# Around a Phenylalanine: Reading a Nanobody Interface on LeuA

One phenylalanine gives this site its character. It projects from a helix of the target, greasy and aromatic, with charged residues not far away, and much of the binder's second loop gathers around it. So keep one question in mind throughout: what does a surface like that accept from a partner?

The target is the allosteric (dimerisation) domain of 2-isopropylmalate synthase LeuA from a Chitinophagaceae bacterium. This enzyme works in leucine biosynthesis. The binder is a nanobody, a single antibody domain that makes its contacts mostly through three loops, CDR1 to CDR3. Every structure and every effect on binding described here is computed, not measured.

The target domain: MKNSYLMHIDEQTTQGIPLEDISFLSSFKANLLEELLEEISVVEVTLSNPGSNEVAALIKVGAQSGEYTGYSVAIRWEAAIAKAFESIRYHIDLIANSPVKENIN

The nanobody we start from: QVQLQESGGGLVQAGGSLRLSCAVSGITLRILDVYWYRQAPGKQRELVAIIDTGSNTSYADSAKGRFTISRDNTKNTVYLQMDNLKPEDTAVYYCNALRGTDTYWGQGTQVTVSS

This is the structural model for those sequences.
Amino acid sequence: MKNSYLMHIDEQTTQGIPLEDISFLSSFKANLLEELLEEISVVEVTLSNPGSNEVAALIKVGAQSGEYTGYSVAIRWEAAIAKAFESIRYHIDLIANSPVKENIN
Amino acid sequence: QVQLQESGGGLVQAGGSLRLSCAVSGITLRILDVYWYRQAPGKQRELVAIIDTGSNTSYADSAKGRFTISRDNTKNTVYLQMDNLKPEDTAVYYCNALRGTDTYWGQGTQVTVSS
Repeated sequence: MKNSYLMHIDEQTTQGIPLEDISFLSSFKANLLEELLEEISVVEVTLSNPGSNEVAALIKVGAQSGEYTGYSVAIRWEAAIAKAFESIRYHIDLIANSPVKENIN
Repeated sequence: QVQLQESGGGLVQAGGSLRLSCAVSGITLRILDVYWYRQAPGKQRELVAIIDTGSNTSYADSAKGRFTISRDNTKNTVYLQMDNLKPEDTAVYYCNALRGTDTYWGQGTQVTVSS
């Protein structure tokens, strides 16, 4: 990790997914959010099995503007993480297009 | 029908170079995140390079400075340029593409680096 934020990973699946690969993909996705969010301080990644052969990814990103949460379920852990980050990006885009949420510091 | 076909593997001396290709058919590359993985015999598969739909890239520490991932949307192909190859790079290399929760895999291409 070489970013200005802390990455916390909680791998709870039965698949034994390498922590290095989880960190690699999650850091890639989180670094893209730095283009949209100021002062990301923490990224939390939780992978679990919600039943069957699926992986659930719960992502929490703490930034200057607040906390963002993304959640997704997929058969592949890569897809679960990617989609969870995509839902965070979608939420940020919704906030950016809302006039009542504009802040000037 | 979506298909990913890797090519460009082979035998190379240490210090040499190879360029792998992942040709995509049945879906436009423009909407895909693409990952290169590798797996050596008896070892766990590992992620080595990422390129997203916006052409943002990232590399595993073992690949930084030696590998370059790129995409050509007009040829519907992703490339992995591998320079300064080492015996430790010997593995089957797979491309994997992601569209939301849909995933697609190639069959892999063997890279063998002799000392």

## The site before any change

Residues are numbered straight along each chain, not by an antibody scheme. The phenylalanine is the target's Phe28. In the starting model it is touched by the binder's Ile50, Asp52, Asn56 and Ser58, all in CDR2. Ile50 and Ser58 also reach the target's Phe24, one helical turn away, where the binder's framework residues Leu47 and Ala60 join them.

CDR1 brings charge and an aromatic ring. The binder's Asp33 forms a salt bridge with the target's Lys29, while Tyr35 lies against Leu25 and Glu78. Framework residue Tyr37 hydrogen-bonds to Glu78. CDR3 covers the other side: Leu98 on Ala79, Thr101 on Ala74, and Thr103 on Arg76, which also meets the framework's Trp105. One feature looks awkward: the binder's Arg45 sits near Arg76, positive beside positive.

Each variant below carries one mutation and is compared with the working design, meaning the best design up to that point.

## From Ala79 across to Lys83

We begin in CDR3 with Leu98 to Ile. The leucine rests against the target's Ala79, and isoleucine has the same size and greasiness but branches closer to the backbone. The variant ranks level with the working design, which stays as it is. Ile98 still covers Ala79 and now touches Glu78 too. Swapping one aliphatic side chain for another of equal size probably changes little here.

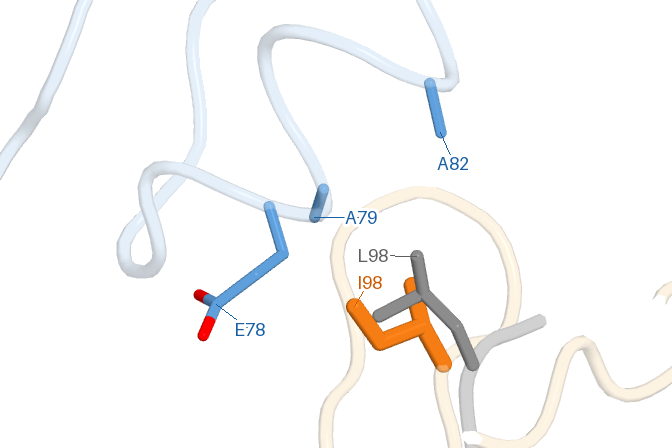
Close-up of Leu98 to Ile, with the old side chain in gray, the new one in orange and the target's Glu78, Ala79 and Ala82 in blue. Only one of the repeated predictions is pictured each time, with dashes for its possible hydrogen bonds; a bond that most other predictions lack is treated as absent in the text.

Now to CDR2, and Asn56 to Trp. The asparagine is a modest polar side chain lying against the target's Phe28 and Leu32. Tryptophan offers a large aromatic surface to those same greasy neighbours. This variant ranks far lower, and the working design is kept. The model no longer places the complex with any confidence, so there are no new contacts to read. Tryptophan's bulk may simply be too much for the space, though without a reliable model that stays a guess.

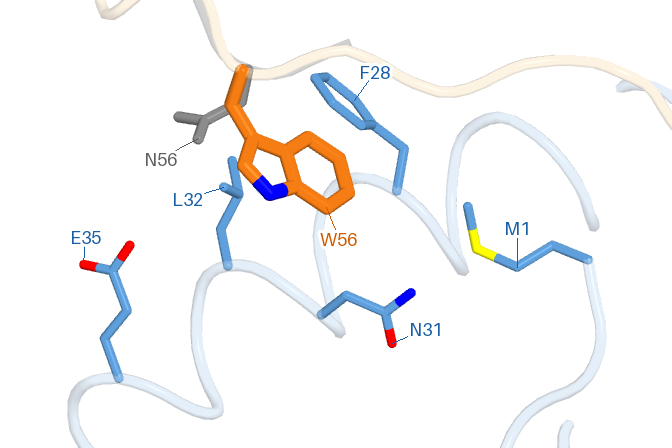
Close-up of Asn56 to Trp, with the target's Met1, Phe28, Asn31, Leu32 and Glu35.

Back in CDR3, the next mutation is Thr101 to Asp. The threonine touches the target's Ala74, and the positively charged Lys83 is in the same neighbourhood. The mutation is predicted to stabilize the complex, and it enters the working design. Asp101 leaves Ala74 and forms a salt bridge with Lys83. The likely reason is plain electrostatics: a negative side chain has found a positive partner.

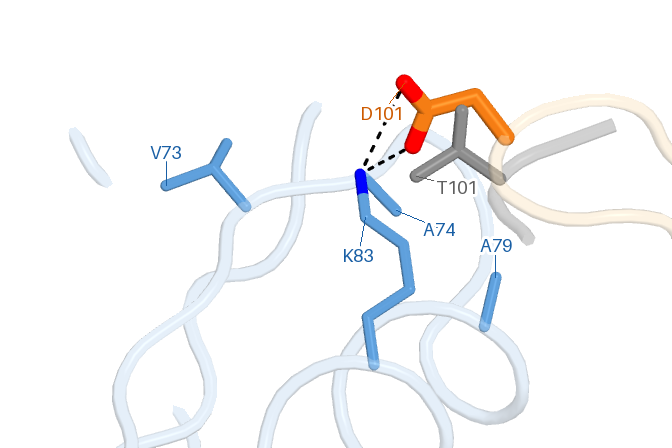
Close-up of Thr101 to Asp, with the target's Val73, Ala74, Ala79 and Lys83.

In CDR1, take Arg30 to Ser. The arginine has no lasting contact with the target, so this mutation removes a long, charged side chain from outside the modelled interface. Predicted binding is essentially unchanged, and Arg30 stays in the working design. Ser30 makes no lasting contact either, which fits a position that has little say in binding.

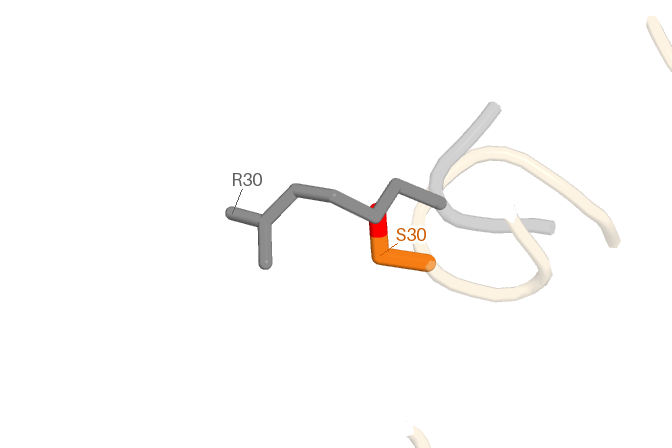
Close-up of Arg30 to Ser, where no target residue is close enough to be drawn.

## Lys29 and the ground beside Phe28

Staying in CDR1, we come to Asp33 to Glu. The aspartate already holds a salt bridge with the target's Lys29. Glutamate keeps the negative charge and adds one carbon of length. This variant ranks higher, and Glu33 joins Asp101 in the working design. The salt bridge to Lys29 is still there, and the binder's Tyr35 is now modelled against Glu78. The extra reach may suit Lys29 better, but since the same salt bridge appears before and after, the contacts only partly explain the gain.

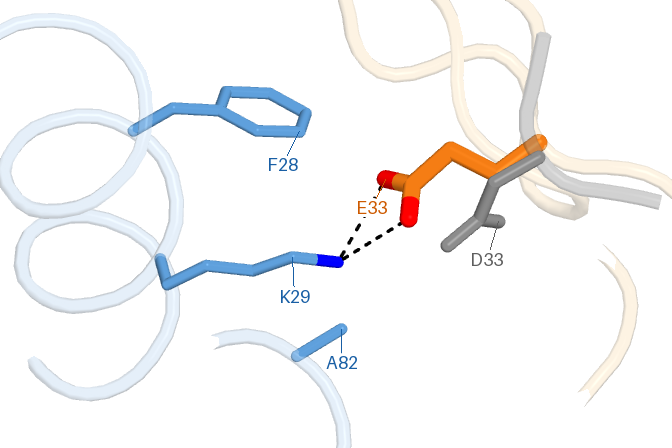
Close-up of Asp33 to Glu, with the target's Phe28, Lys29 and Ala82.

Next is Ser58 to Gly, in CDR2. The serine lies against both Phe24 and Phe28 of the target, and glycine takes its side chain away altogether. The mutation is predicted to boost binding, and Gly58 is carried forward. What remains at this position is only a slight brush with the two phenylalanines. Less contact with a better ranking suggests that space is tight here, so that a smaller residue fits more easily.

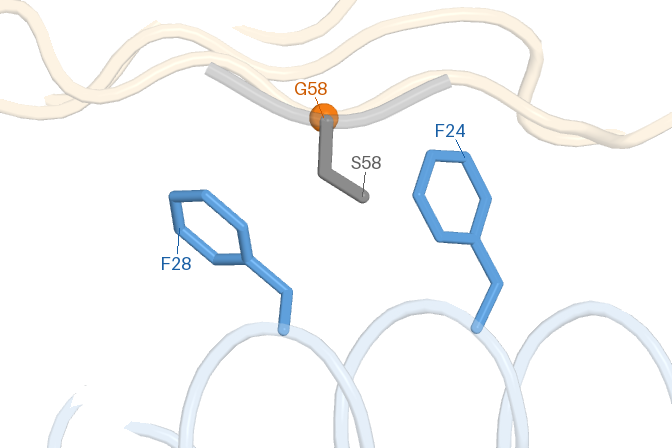
Close-up of Ser58 to Gly, with the target's Phe24 and Phe28.

A few residues back along the same loop is Asp52, which sits against Phe28. The mutation is Asp52 to Tyr, trading a small charged side chain for a large aromatic one. It is predicted to destabilize the complex severely, so Asp52 stays. Yet the new contacts look generous: Tyr52 reaches Phe28 and Leu32 and hydrogen-bonds to Glu86, while the binder's Tyr35 gains Leu25. The contacts do not explain the drop. The cost of fitting a bulky ring may outweigh them, but that is only an inference.

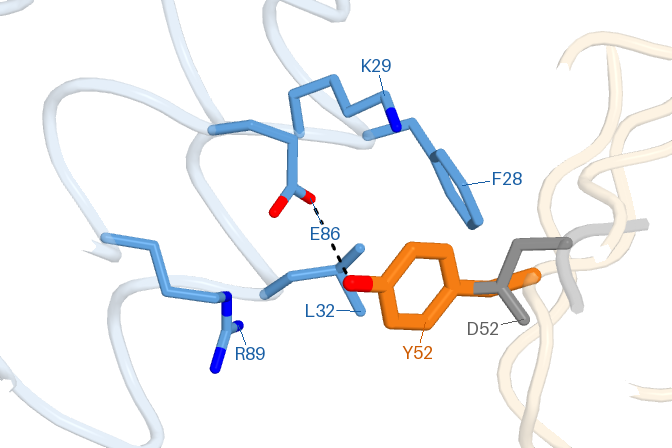
Close-up of Asp52 to Tyr, with the target's Phe28, Lys29, Leu32, Glu86 and Arg89.

Then comes Thr57 to Asp. The threonine only grazes the target's Phe28, and the mutation puts a negative charge in its place. The variant ranks about the same, and the working design does not change. Asp57 grazes Phe28 just as lightly. With so little contact on either side of the swap, the charge probably has nothing nearby to work with.

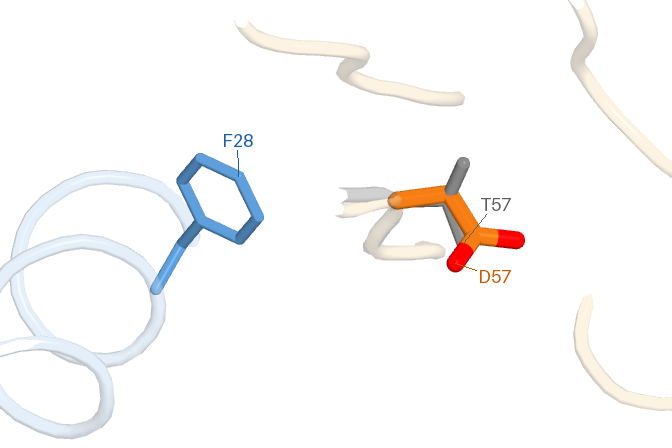
Close-up of Thr57 to Asp, with the target's Phe28.

We return to position 58, now a glycine with only faint contact to Phe24 and Phe28. The mutation is Gly58 to Phe, which sets an aromatic ring beside two others. Ring against ring sounds attractive, but the variant ranks far lower and Gly58 is retained. Phe58 does press against Phe24, Ser27 and Phe28. Elsewhere, the binder's Tyr35 picks up Leu25 and loses Glu78. The large side chain probably crowds this spot, in line with the earlier change from serine to glycine.

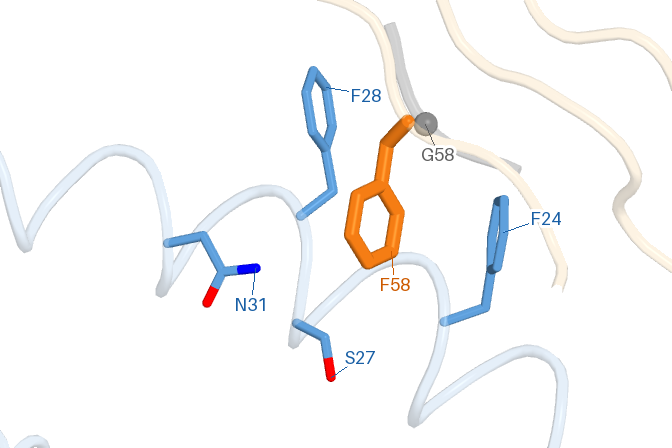
Close-up of Gly58 to Phe, with the target's Phe24, Ser27, Phe28 and Asn31.

Position 57 also comes round again, with Thr57 to Glu. The starting point is the same threonine and the same glancing touch on Phe28, but the acid is longer than aspartate. Once more the predicted effect is close to nil, and Thr57 remains. Glu57 has no more than a faint touch on Phe28. The added length seems to find no positive partner.

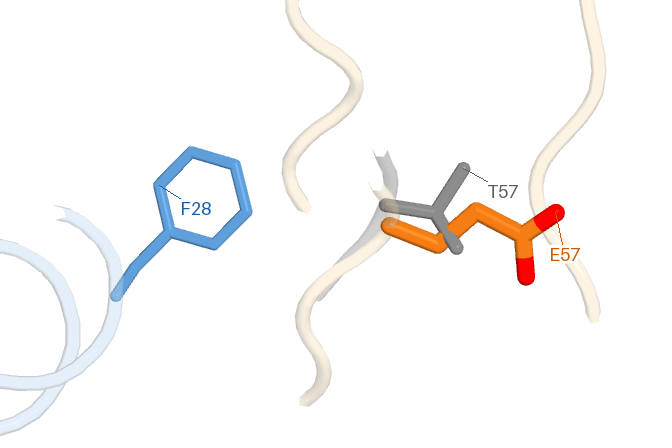
Close-up of Thr57 to Glu, with the target's Phe28.

## The tip of CDR2 and the Arg76–Glu78 edge

At the tip of CDR2 sits Gly54, which has no lasting contact with the target. Gly54 to Arg adds a long positive side chain there. The variant neither gains nor loses noticeably in the ranking, and the glycine is kept. Arg54 ends up near the target's Arg89, positive facing positive. That is hardly a helpful pairing, but at the edge of the interface its cost appears to be small.

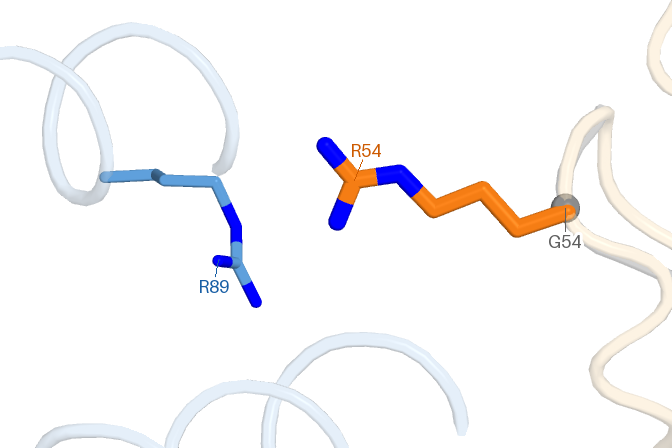
Close-up of Gly54 to Arg, with the target's Arg89.

Asp52 gets a second look, this time as Asp52 to Asn. The aspartate lies against Phe28, and asparagine is nearly the same size without the charge. Predicted binding holds steady, and the working design keeps its aspartate. Asn52 rests on Phe28 as before, while the binder's Asp61 gains a hydrogen bond to the backbone of the target's Met1. The negative charge at position 52 therefore seems to matter little, which makes size the likelier problem with tyrosine.

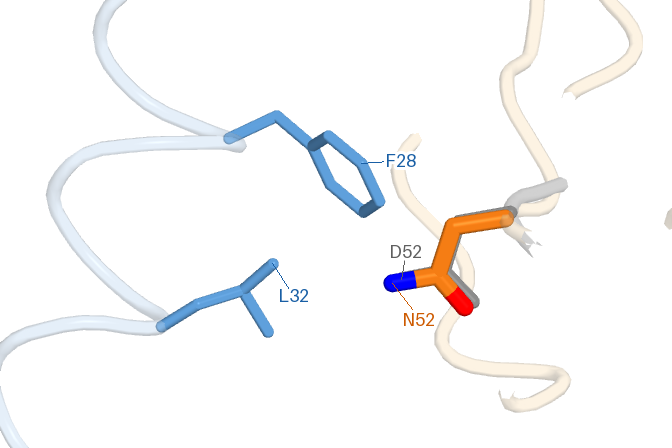
Close-up of Asp52 to Asn, with the target's Phe28 and Leu32.

At the start of CDR3 is Asn96, which makes no lasting contact with the target. Its surroundings include Arg76 and Glu78, one positive and one negative. With Asn96 to Arg, which neighbour wins? The mutation is predicted to diminish binding, and Asn96 stays. Arg96 does form a salt bridge with Glu78, but it also sits close to Arg76. Repulsion between the two arginines may cost more than the salt bridge returns.

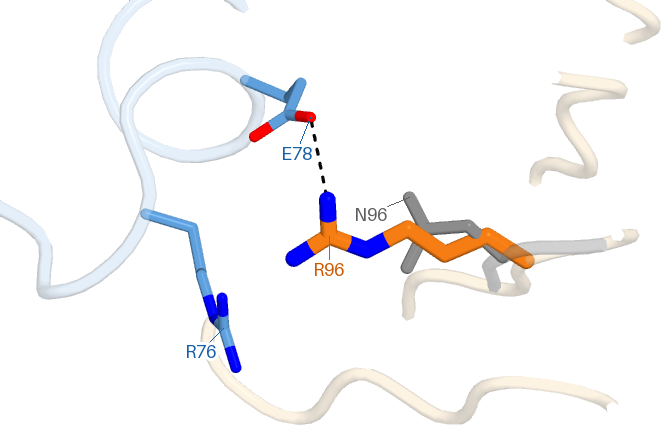
Close-up of Asn96 to Arg, with the target's Arg76 and Glu78.

## The greasy pocket, and back to Glu78

Ile50 is the most deeply engaged residue of CDR2, touching the target's Phe24, Leu25 and Phe28 together. The mutation Ile50 to Trp keeps the position greasy but makes it much larger. The variant falls far down the ranking, and isoleucine stays. As with tryptophan at position 56, the model gives no trustworthy placement, so no new contacts can be described. Too much bulk in a filled space is a reasonable suspicion, not a demonstrated cause.

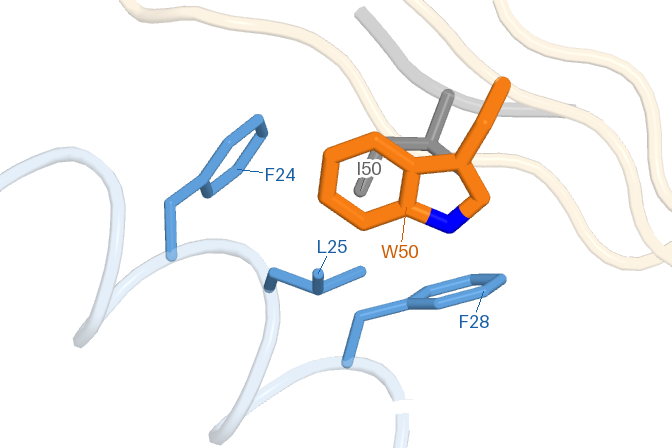
Close-up of Ile50 to Trp, with the target's Phe24, Leu25 and Phe28.

Tyr59, also in CDR2, has only a faint contact with Phe24. Tyr59 to Thr strips off the aromatic ring and leaves a small polar side chain. The result is a near tie, and the working design carries on with Tyr59. Thr59 touches Phe24 just as faintly. The ring was contributing little contact, so losing it probably costs little.

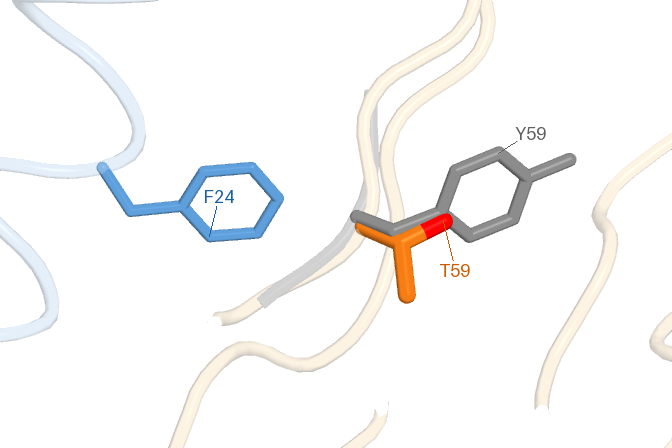
Close-up of Tyr59 to Thr, with the target's Phe24.

Position 58 comes up once more, as Gly58 to Pro. Glycine here leaves Phe24 and Phe28 almost alone, whereas proline is bulkier and far more rigid. This variant ranks lower, and Gly58 remains. Pro58 does lie against both phenylalanines, but the binder's Ile50 loses Leu25 and Asn56 loses Leu32. The added bulk or stiffness may disturb the rest of the loop, and this variant cannot separate the two.

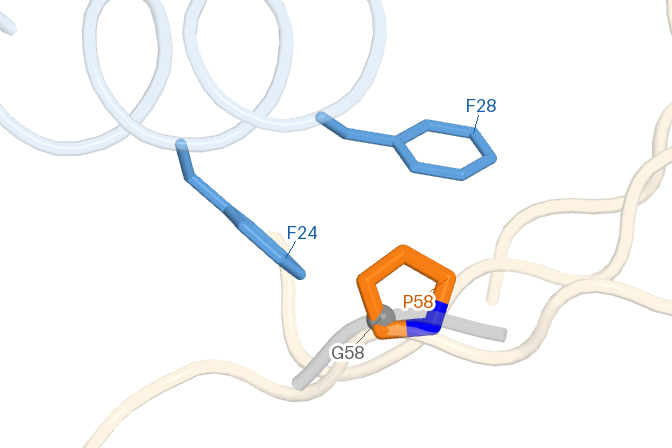
Close-up of Gly58 to Pro, with the target's Phe24 and Phe28.

That leads to Asn56 itself, which lies against Phe28 and Leu32. Asn56 to Gly tests the opposite extreme from tryptophan, with no side chain at all. It is predicted to destabilize the complex, and the asparagine stays. Gly56 keeps only a trace of contact with Phe28 and none with Leu32. The lost contact is the likely reason, so a smaller residue is not always welcome in this loop.

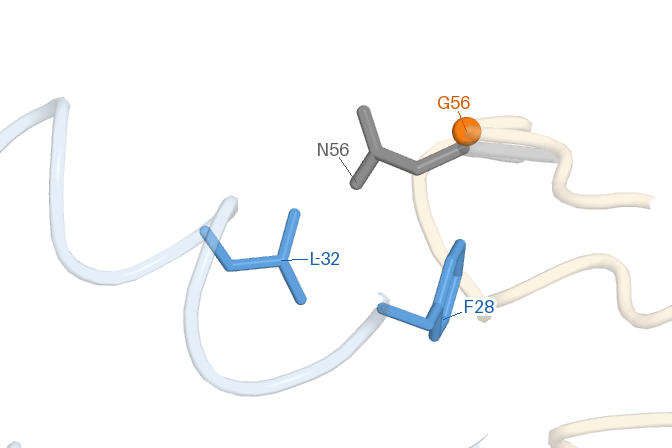
Close-up of Asn56 to Gly, with the target's Phe28 and Leu32.

Finally in this region, Asn96 returns. It still has no lasting contact of its own, and the mutation is Asn96 to Phe, an aromatic ring in place of a small polar group. The variant ranks higher, and Phe96 enters the working design. The ring lies against Glu78, and the binder's Tyr35 gains Leu25, although Trp105 gives up its contact with Arg76. Phenylalanine probably adds useful contact surface without bringing a positive charge near Arg76, as arginine did.

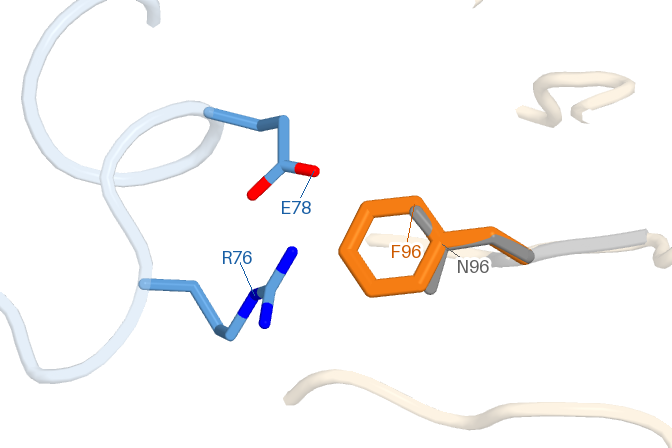
Close-up of Asn96 to Phe, with the target's Arg76 and Glu78.

## The design that results

The best design overall is this last working design. It carries Asp33 to Glu, Ser58 to Gly, Asn96 to Phe and Thr101 to Asp, and it ranks far higher than the starting nanobody in the predictions. Its modelled interface is confident, which is still not evidence that it binds.

The full sequence of the best design: QVQLQESGGGLVQAGGSLRLSCAVSGITLRILEVYWYRQAPGKQRELVAIIDTGSNTGYADSAKGRFTISRDNTKNTVYLQMDNLKPEDTAVYYCFALRGDDTYWGQGTQVTVSS

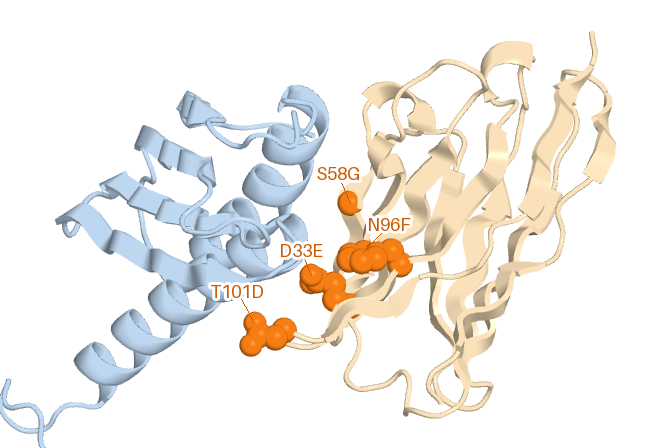
The whole final complex, with the target in pale blue, the binder in pale orange and the side chains that differ from the start shown as orange spheres.

## What this target wants from a binder

Around Phe24 and Phe28, the predictions favor a close fit over sheer bulk. Position 50 does well with isoleucine and very poorly with tryptophan. Position 56 wants a side chain of middling size: asparagine outranks both glycine and tryptophan. Position 58 wants almost nothing, since glycine outranks serine, proline and phenylalanine. At position 52, aspartate and asparagine serve equally well, while tyrosine is strongly disfavored.

The target's lysines reward negative charge. An acid at position 101 is predicted to pair with Lys83, and one at position 33 with Lys29, where glutamate outranks aspartate for reasons the contacts only partly show. Charge needs a partner, though: acids at position 57 change nothing.

Near Arg76 and Glu78, position 96 favors a neutral aromatic residue and disfavors arginine. A salt bridge does not guarantee a gain when a like charge sits beside it. At position 98, leucine and isoleucine are interchangeable against Ala79.

Positions 30, 54, 57 and 59 tolerate the mutations tried, so they offer little leverage, at least with those residues. The framework contacts remain untested: Tyr37 with Glu78, Leu47 with Asp21 and Phe24, and Gln44 with the backbone of Gly16. It seems prudent to leave them in place, but no variant here shows what they are worth.

The broadest lesson is to count fit as well as contact. Several bulky side chains touch more of this target and still rank lower, so the predictions favor filling the space that exists, matching charge where a partner waits, and leaving tight places small.